# Nanobody design review: a Reichenbachiella nuclear transport factor 2 family protein

Target, a nuclear transport factor 2 family protein from Reichenbachiella sp.: MNINEIAEKLAAYCREGNWSGAQEALYAENAVSLEPAGAPNERTEGLEAIKKKGEDFDKMIEKVHSVKISEPLVADRFFTLTTFMEADFIGMGKITMEEVCVYEVADGKIVKEQFFYTPAPQG

Starting nanobody, numbered sequentially along the chain: QVQLQESGGGLVQPGGSLRLSCAASGSIFSINAMGWYRQAPGKQREPVAISAEGREPRYAEPVKGRFTISRDNAQNKVYLQMNSLKPEDTAVYYCWLVWLPRITQSWGQGTQVTVSS

This is the structural model for those sequences.
């Protein structure tokens, strides 16, 4: 599967809210997930751990209001997209999240995902 | 790495009081929710009290009126005042935090609370 096919399939999974399906179909077993420097879960190694991170996130959702996924942009062995989500979270009410996602592909699989966003101000 | 430091557990007689405390360090990211979960032997971990930004505290039904959660946002600390303790409150109590914007959960290692006559 070439990188353009992987990018299109990932975006389609994400638009359906099916991140777990994307991870199962498109990720290498030794894939790495990176959050911004200083984040509490800055680095997650391995597909099983990445799936667990997603499961823990899903358990916090009470109701999804909106999900918007950009078209992918591909260059070399990387592709990027932006995501937007608005949802109610357990005990916290409605929260919006927006990020740039960068993916690295090797041997027909996603081997790295990296997320970019700024910390929310306190208070 | 985020670090959570819990304190205040111990052994207490029925009707007694304890105050649990938890401090968070190691991240520049903001905390939206802070709280306490507990796990009794042979049971699933359950929420006890949750304090989220801009919302009234929420309590599990068995502890309403007896437990009070409070937080110090400047120091990233959360407290649980436990009054009128019952044997049924015996459990390991876990500090729980939710970081923004990724809704990331962090857990303490737990502190034992034992209510026994």
């Amino acid at each position: 599967m070439n990188i353009n096919e992987i990018a299109e399939k990932l975006a389609a999974y994400c638009r359906e809210g099916n991140w777990s399906g994307a991870q199962e179909a498109l990720y290498a077993e030794n894939a790495v997930s990176l959050e911004p420097a200083g984040a509490p879960n800055e680095r997650t190694e391995g597909l099983e751990a990445i799936k667990k991170k997603g499961e823990d996130f899903d358990k916090m959702i009470e109701k999804v209001h909106s999900v918007k996924i950009s078209e992918p942009l591909v260059a070399d062995r990387f592709f990027t997209l932006t995501t937007f989500m608005e949802a109610d979270f357990i005990g916290m009410g409605k929260i919006t999240m927006e990020e740039v996602c960068v993916y690295e592909v090797a041997d027909g699989k996603i081997v790295k995902e990296q997320f970019f966003y700024t910390p929310a101000p306190q208070g | 790495q985020v670090q959570l430091q819990e304190s205040g557990g111990g052994l207490v007689q029925p009707g007694g009081s304890l105050r649990l405390s938890c401090a968070a360090s190691g991240s520049i990211f903001s905390i939206n929710a802070m709280g306490w979960y507990r796990q009794a032997p042979g049971k699933q971990r359950e929420p006890v009290a949750i304090s989220a930004e801009g919302r009234e505290p929420r309590y599990a039904e068995p502890v309403k009126g007896r437990f009070t959660i409070s937080r110090d946002n400047a120091q990233n600390k959360v407290y649980l005042q436990m009054n009128s303790l019952k044997p049924e409150d015996t459990a390991v109590y876990y500090c729980w935090l939710v970081w923004l914007p990724r809704i990331t959960q962090s857990w303490g290692q737990g502190t034992q609370v034992t209510v026994s006559s």

All structures and binding changes were computed, and none was measured in the lab.

## Trial 1

With valine 98 to leucine and proline 101 to methionine, predicted binding moved sharply downward from the starting design, which remained the parent. These CDR3 residues had touched target Met92 and Tyr117, respectively, but the mutant could not be placed reliably. Added bulk or lost proline rigidity may have disturbed the loop.

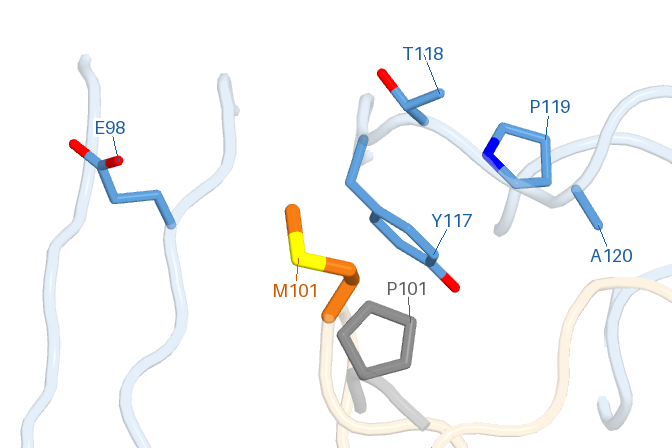
Proline 101 to methionine near target Tyr117 and Pro119, with the old side chain gray, the new one orange and target residues blue. In every panel, a dashed line is a polar contact in that particular model; some don't hold up in repeat predictions, and the text doesn't count them.

## Trial 2

Phenylalanine 29 to threonine with threonine 104 to serine appeared to compromise modelled binding. Binder Phe29 had lain against target Pro36, Gly38, Ala39, Tyr117 and Pro119, while Thr104 touched target Pro40 and hydrogen-bonded to Asn41. No dependable pose emerged, perhaps because both mutations removed nonpolar surface.

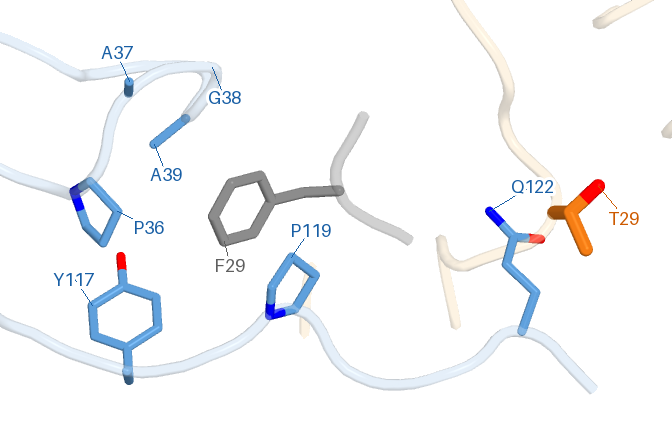
Phenylalanine 29 to threonine, overlaid on the parent's pose, near target Pro36, Tyr117 and Pro119.

## Trial 3

When it came to serine 27 to aspartate, predicted binding got far worse. This CDR1 serine had hydrogen-bonded to the backbone of target Gly38. The mutant's placement was uncertain, but aspartate adds a charge and cannot donate a hydrogen bond as a hydroxyl can, which may have mattered.

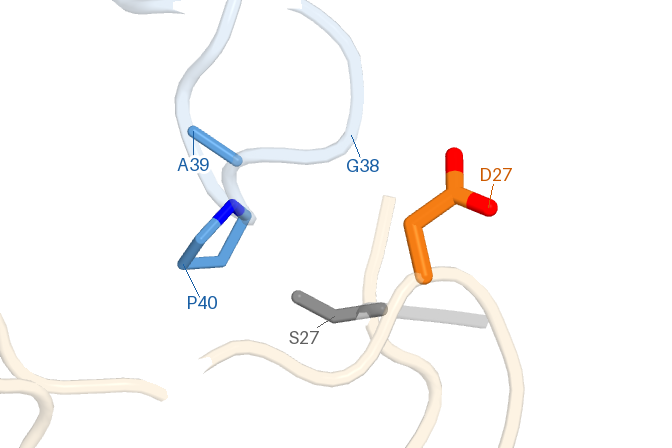
Serine 27 to aspartate, overlaid on the parent's pose, near target Gly38, Ala39 and Pro40.

## Trial 4

After tryptophan 99 to glutamine, threonine 104 to valine and glutamine 105 to glutamate, computed binding moved upward, and this design became the parent. Binder Gln99 and Val104 still touched target Pro40, and Glu105 still met target Met60, although hydrogen bonds to target Asn41 and the Asp56 backbone disappeared.

Elsewhere, the binder gained contacts with target Pro119, Gly91 and Gly123 and lost others, including the hydrogen bond from its Ser27. The interface seemed to have resettled, and no single mutation could be credited.

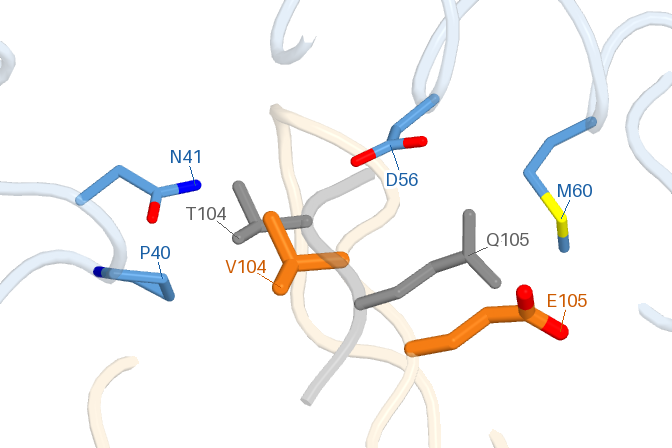
Threonine 104 to valine and glutamine 105 to glutamate near target Pro40, Asn41, Asp56 and Met60.

## Trial 5

Tryptophan 96 to tyrosine appeared to weaken predicted binding. The tryptophan had only grazed target Met60 and Ile90, and the smaller ring made no consistent contact. Despite some gains elsewhere, binder Asn32 and Ile103 both lost target Met92, suggesting that the tryptophan helped position its neighbours.

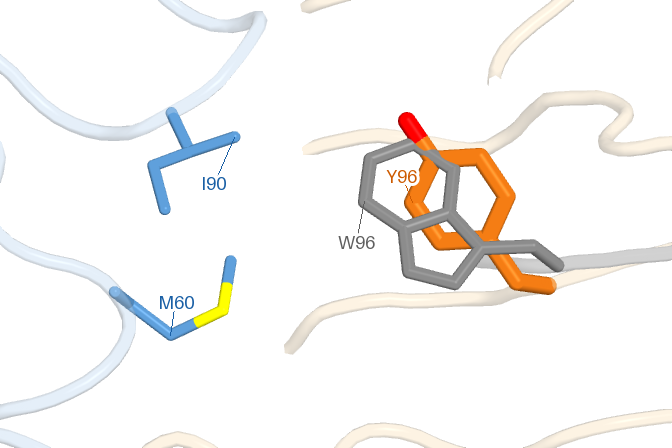
Tryptophan 96 to tyrosine near target Met60 and Ile90.

## Trial 6

As for glutamate 105 to methionine, modelled binding got much worse. The glutamate had rested against target Met60, and the mutant found no convincing pose. A hydrophobic partner might seem to suit methionine, so the contacts did not explain the loss.

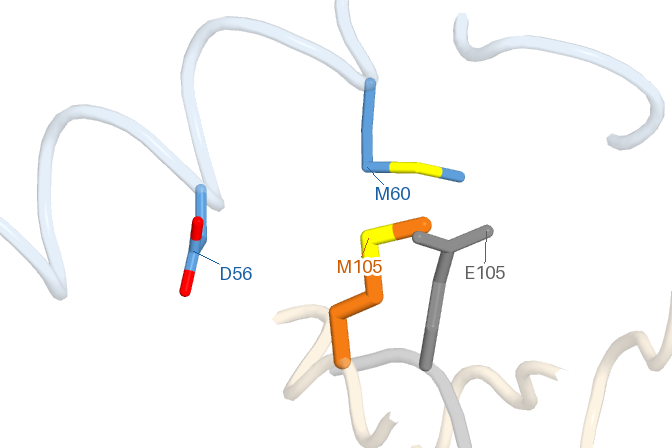
Glutamate 105 to methionine near target Asp56 and Met60.

## Trial 7

Following leucine 100 to isoleucine, predicted binding moved far above the parent's, and the mutation was kept. The leucine had packed against target Ile95, whereas isoleucine only brushed Met92 and Ala120. Binder Glu53 also lost its hydrogen bond to target Gly123. These contacts did not account for the gain, though isoleucine's branching near the backbone may have steadied CDR3.

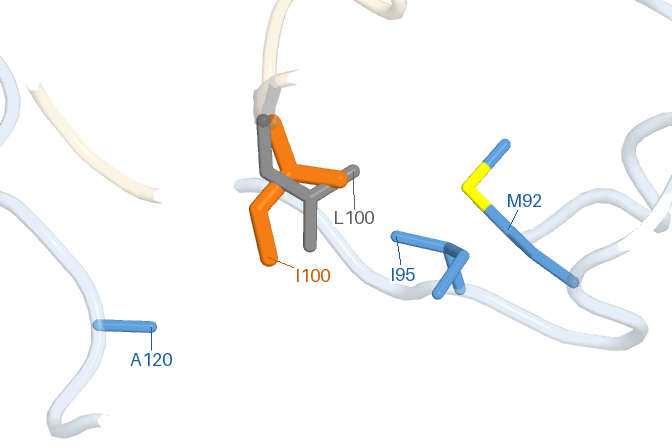
Leucine 100 to isoleucine near target Met92, Ile95 and Ala120.

## Trial 8

Arginine 102 to phenylalanine appeared to compromise computed binding severely. The arginine had formed salt bridges with target Glu35 and Glu99 while lying against Phe115 and Tyr117. A neutral ring cannot pair with those acids, which probably explained why no reliable pose remained.

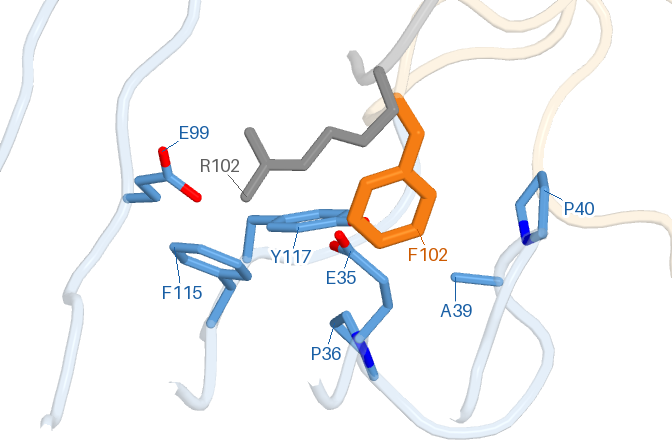
Arginine 102 to phenylalanine, overlaid on the parent's pose, near target Glu35, Glu99, Phe115 and Tyr117.

## Trial 9

In the case of valine 98 to glycine, predicted binding got far worse. The valine had contacted target Met92, and without it the complex was poorly defined. Glycine removes that nonpolar side chain and loosens the backbone, and either effect could have unsettled CDR3.

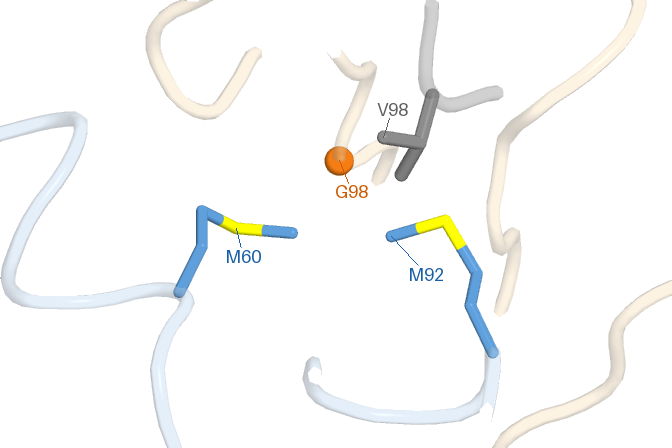
Valine 98 to glycine near target Met60 and Met92.

## Trial 10

With glutamate 53 to serine and arginine 55 to tryptophan, modelled binding moved below the parent's. In CDR2, Ser53 gave up faint contacts with target Gln122 and Gly123. Binder Trp55 preserved the arginine's packing against target Met92 and Gly93 and its hydrogen bond to the Met92 backbone. Two charges were removed, but the contacts offered no clear cause.

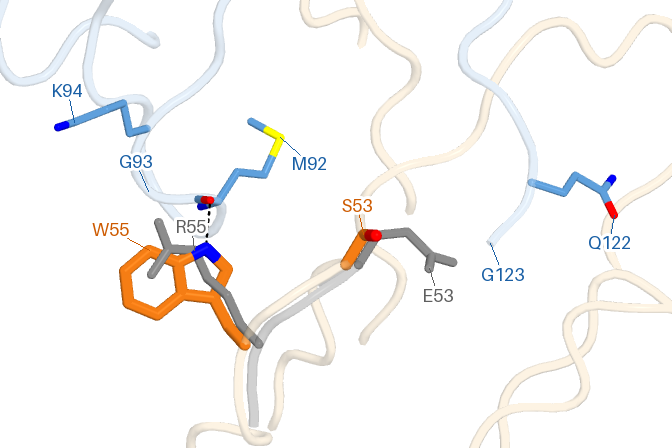
Glutamate 53 to serine and arginine 55 to tryptophan near target Met92, Gly93, Gln122 and Gly123.

## Trial 11

Glutamate 56 to proline appeared neutral for predicted binding, and the parent was retained. Neither residue made lasting contact with the target, consistent with a CDR2 position outside the interface.

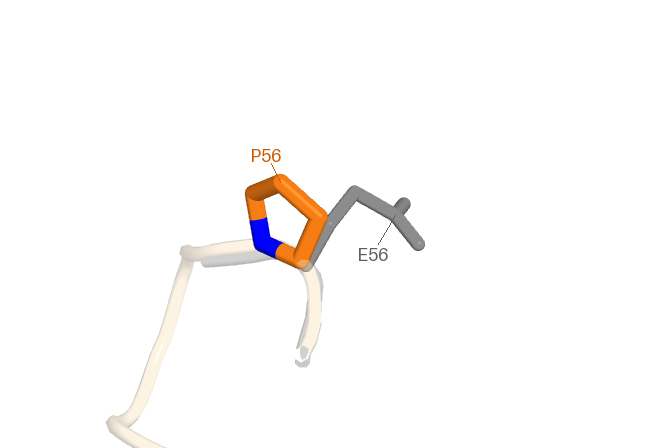
Glutamate 56 to proline, with no target residue close enough to draw.

## Trial 12

When it came to phenylalanine 29 to tyrosine and isoleucine 50 to tyrosine, computed binding got better, and both were carried forward. Binder Tyr29 kept the ring's contacts, added target Pro40 and hydrogen-bonded to the backbone of target Tyr117. Binder Tyr50 met target Gly91 as isoleucine had.

Binder Arg55 and Arg102 lost packing against target Met92 and Tyr117, respectively. The new hydrogen bond plausibly helped, but neither mutation was tested alone.

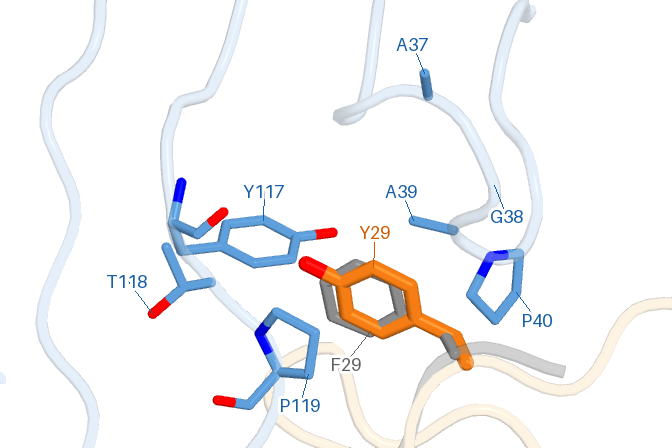
Phenylalanine 29 to tyrosine near target Pro40, Tyr117 and Pro119.

## Trial 13

After tyrosine 29 to glutamate, glutamine 99 to valine and arginine 102 to asparagine, predicted binding moved steeply downward. The mutant had no trustworthy pose. It lacked both the ring that lay against target Tyr117 and Pro119 and the charge that paired with target Glu35 and Glu99. Either loss might have sufficed, and the valine's effect beside target Pro40 could not be separated.

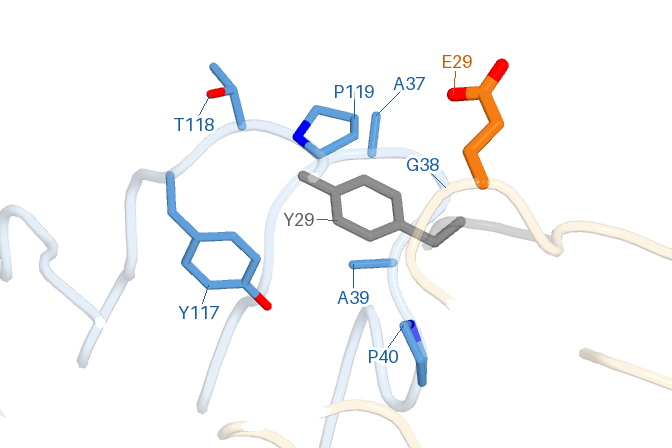
Tyrosine 29 to glutamate, overlaid on the parent's pose, near target Pro40, Tyr117 and Pro119.

## Trial 14

Serine 30 to threonine, arginine 55 to histidine and proline 101 to alanine together appeared to damage modelled binding badly. Binder Ser30 and Arg55 had hydrogen-bonded to the target backbone at Ala120 and Met92, respectively, and Pro101 had touched target Tyr117. Placement became unreliable, as in the earlier trial that replaced this proline. That hinted at a need for its rigidity, though both trials included other mutations.

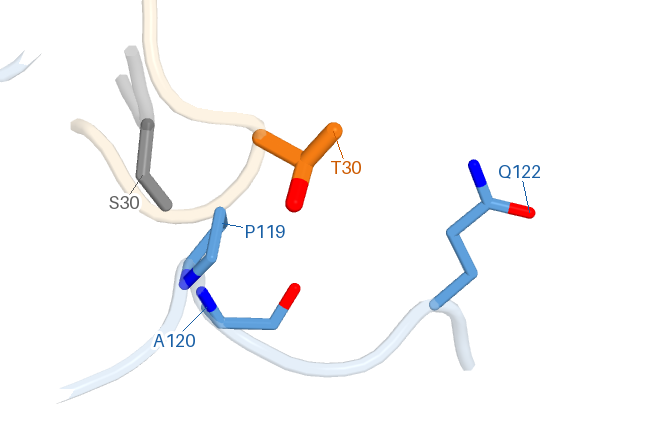
Serine 30 to threonine, overlaid on the parent's pose, near target Pro119, Ala120 and Gln122.

## Trial 15

As for isoleucine 103 to alanine, predicted binding got better, making this design the parent. Alanine still reached target Phe57, Met60 and Phe89 but released Met92 and Met97. Binder Ile100 and Pro101, respectively, picked up those methionines, and Trp96 gained target Gly91. The smaller side chain may have let CDR3 seat more closely on this hydrophobic patch.

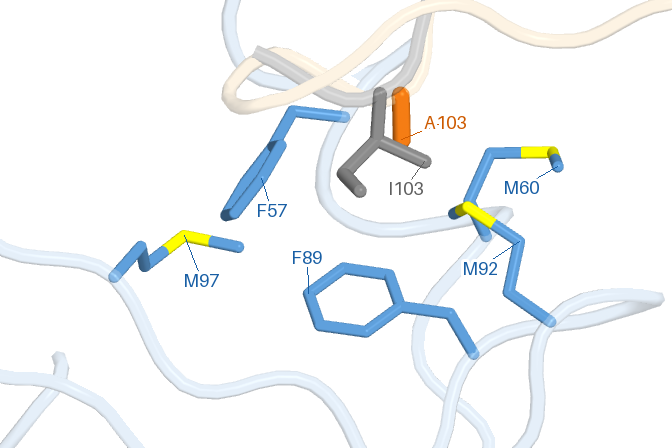
Isoleucine 103 to alanine near target Phe57, Met60, Phe89, Met92 and Met97.

## Trial 16

With asparagine 32 to isoleucine and alanine 103 to phenylalanine, computed binding moved far below the parent's. Binder Ile32 kept target Met92 and added Ile95, while Phe103 added target Met92, Ile95 and Met97. However, binder Tyr29 and Ser30 lost packing against target Thr118 and Pro119, respectively, and Arg55 lost a hydrogen bond to the target's Lys94 backbone. Extra bulk may have displaced the surrounding loops, though neither mutation was isolated.

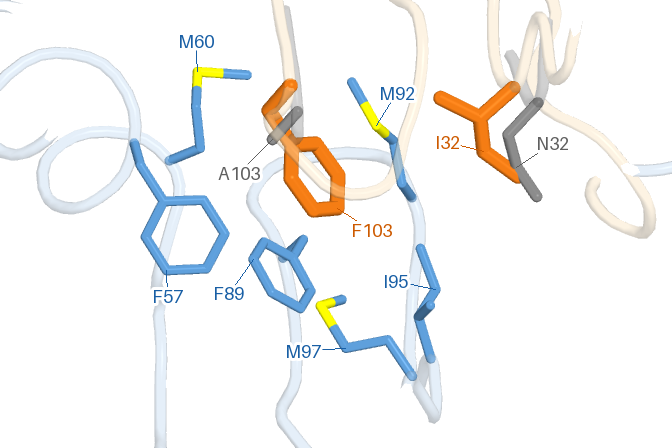
Asparagine 32 to isoleucine and alanine 103 to phenylalanine near target Phe57, Phe89, Met92 and Ile95.

## What the predictions favored

The best design came from trial 15 and also carried the mutations of trials 4, 7 and 12. It had a confidently modelled interface and was predicted to bind far better than the start.

Final sequence: QVQLQESGGGLVQPGGSLRLSCAASGSIYSINAMGWYRQAPGKQREPVAYSAEGREPRYAEPVKGRFTISRDNAQNKVYLQMNSLKPEDTAVYYCWLVQIPRAVESWGQGTQVTVSS

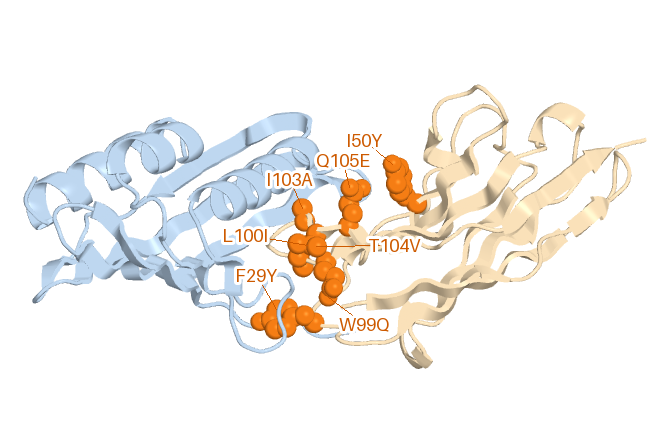
The final complex, with the target pale blue, the binder pale orange and side chains that differ from the start as orange spheres.

The predictions favored a binder with Arg102 paired to target Glu35 and Glu99, and an aromatic ring at position 29, tyrosine in the best design, between target residues 38–40 and 117–119. At the target's hydrophobic patch of Phe57, Met60, Phe89, Met92 and Met97, fit seemed to count for more than bulk: the preferred CDR3 had a small Ala103 and branched Val98 and Ile100, with Trp96 and Glu105 alongside. Binder Pro101 and the hydrogen-bonding Ser30 and Arg55 also looked worth keeping, although they were changed only in combinations.

The predictions argued against aspartate at binder position 27, tyrosine at 96, glycine at 98, methionine at 105 and losing the charge at 102. With less certainty, they also discouraged removing the ring at 29 or placing one at 103.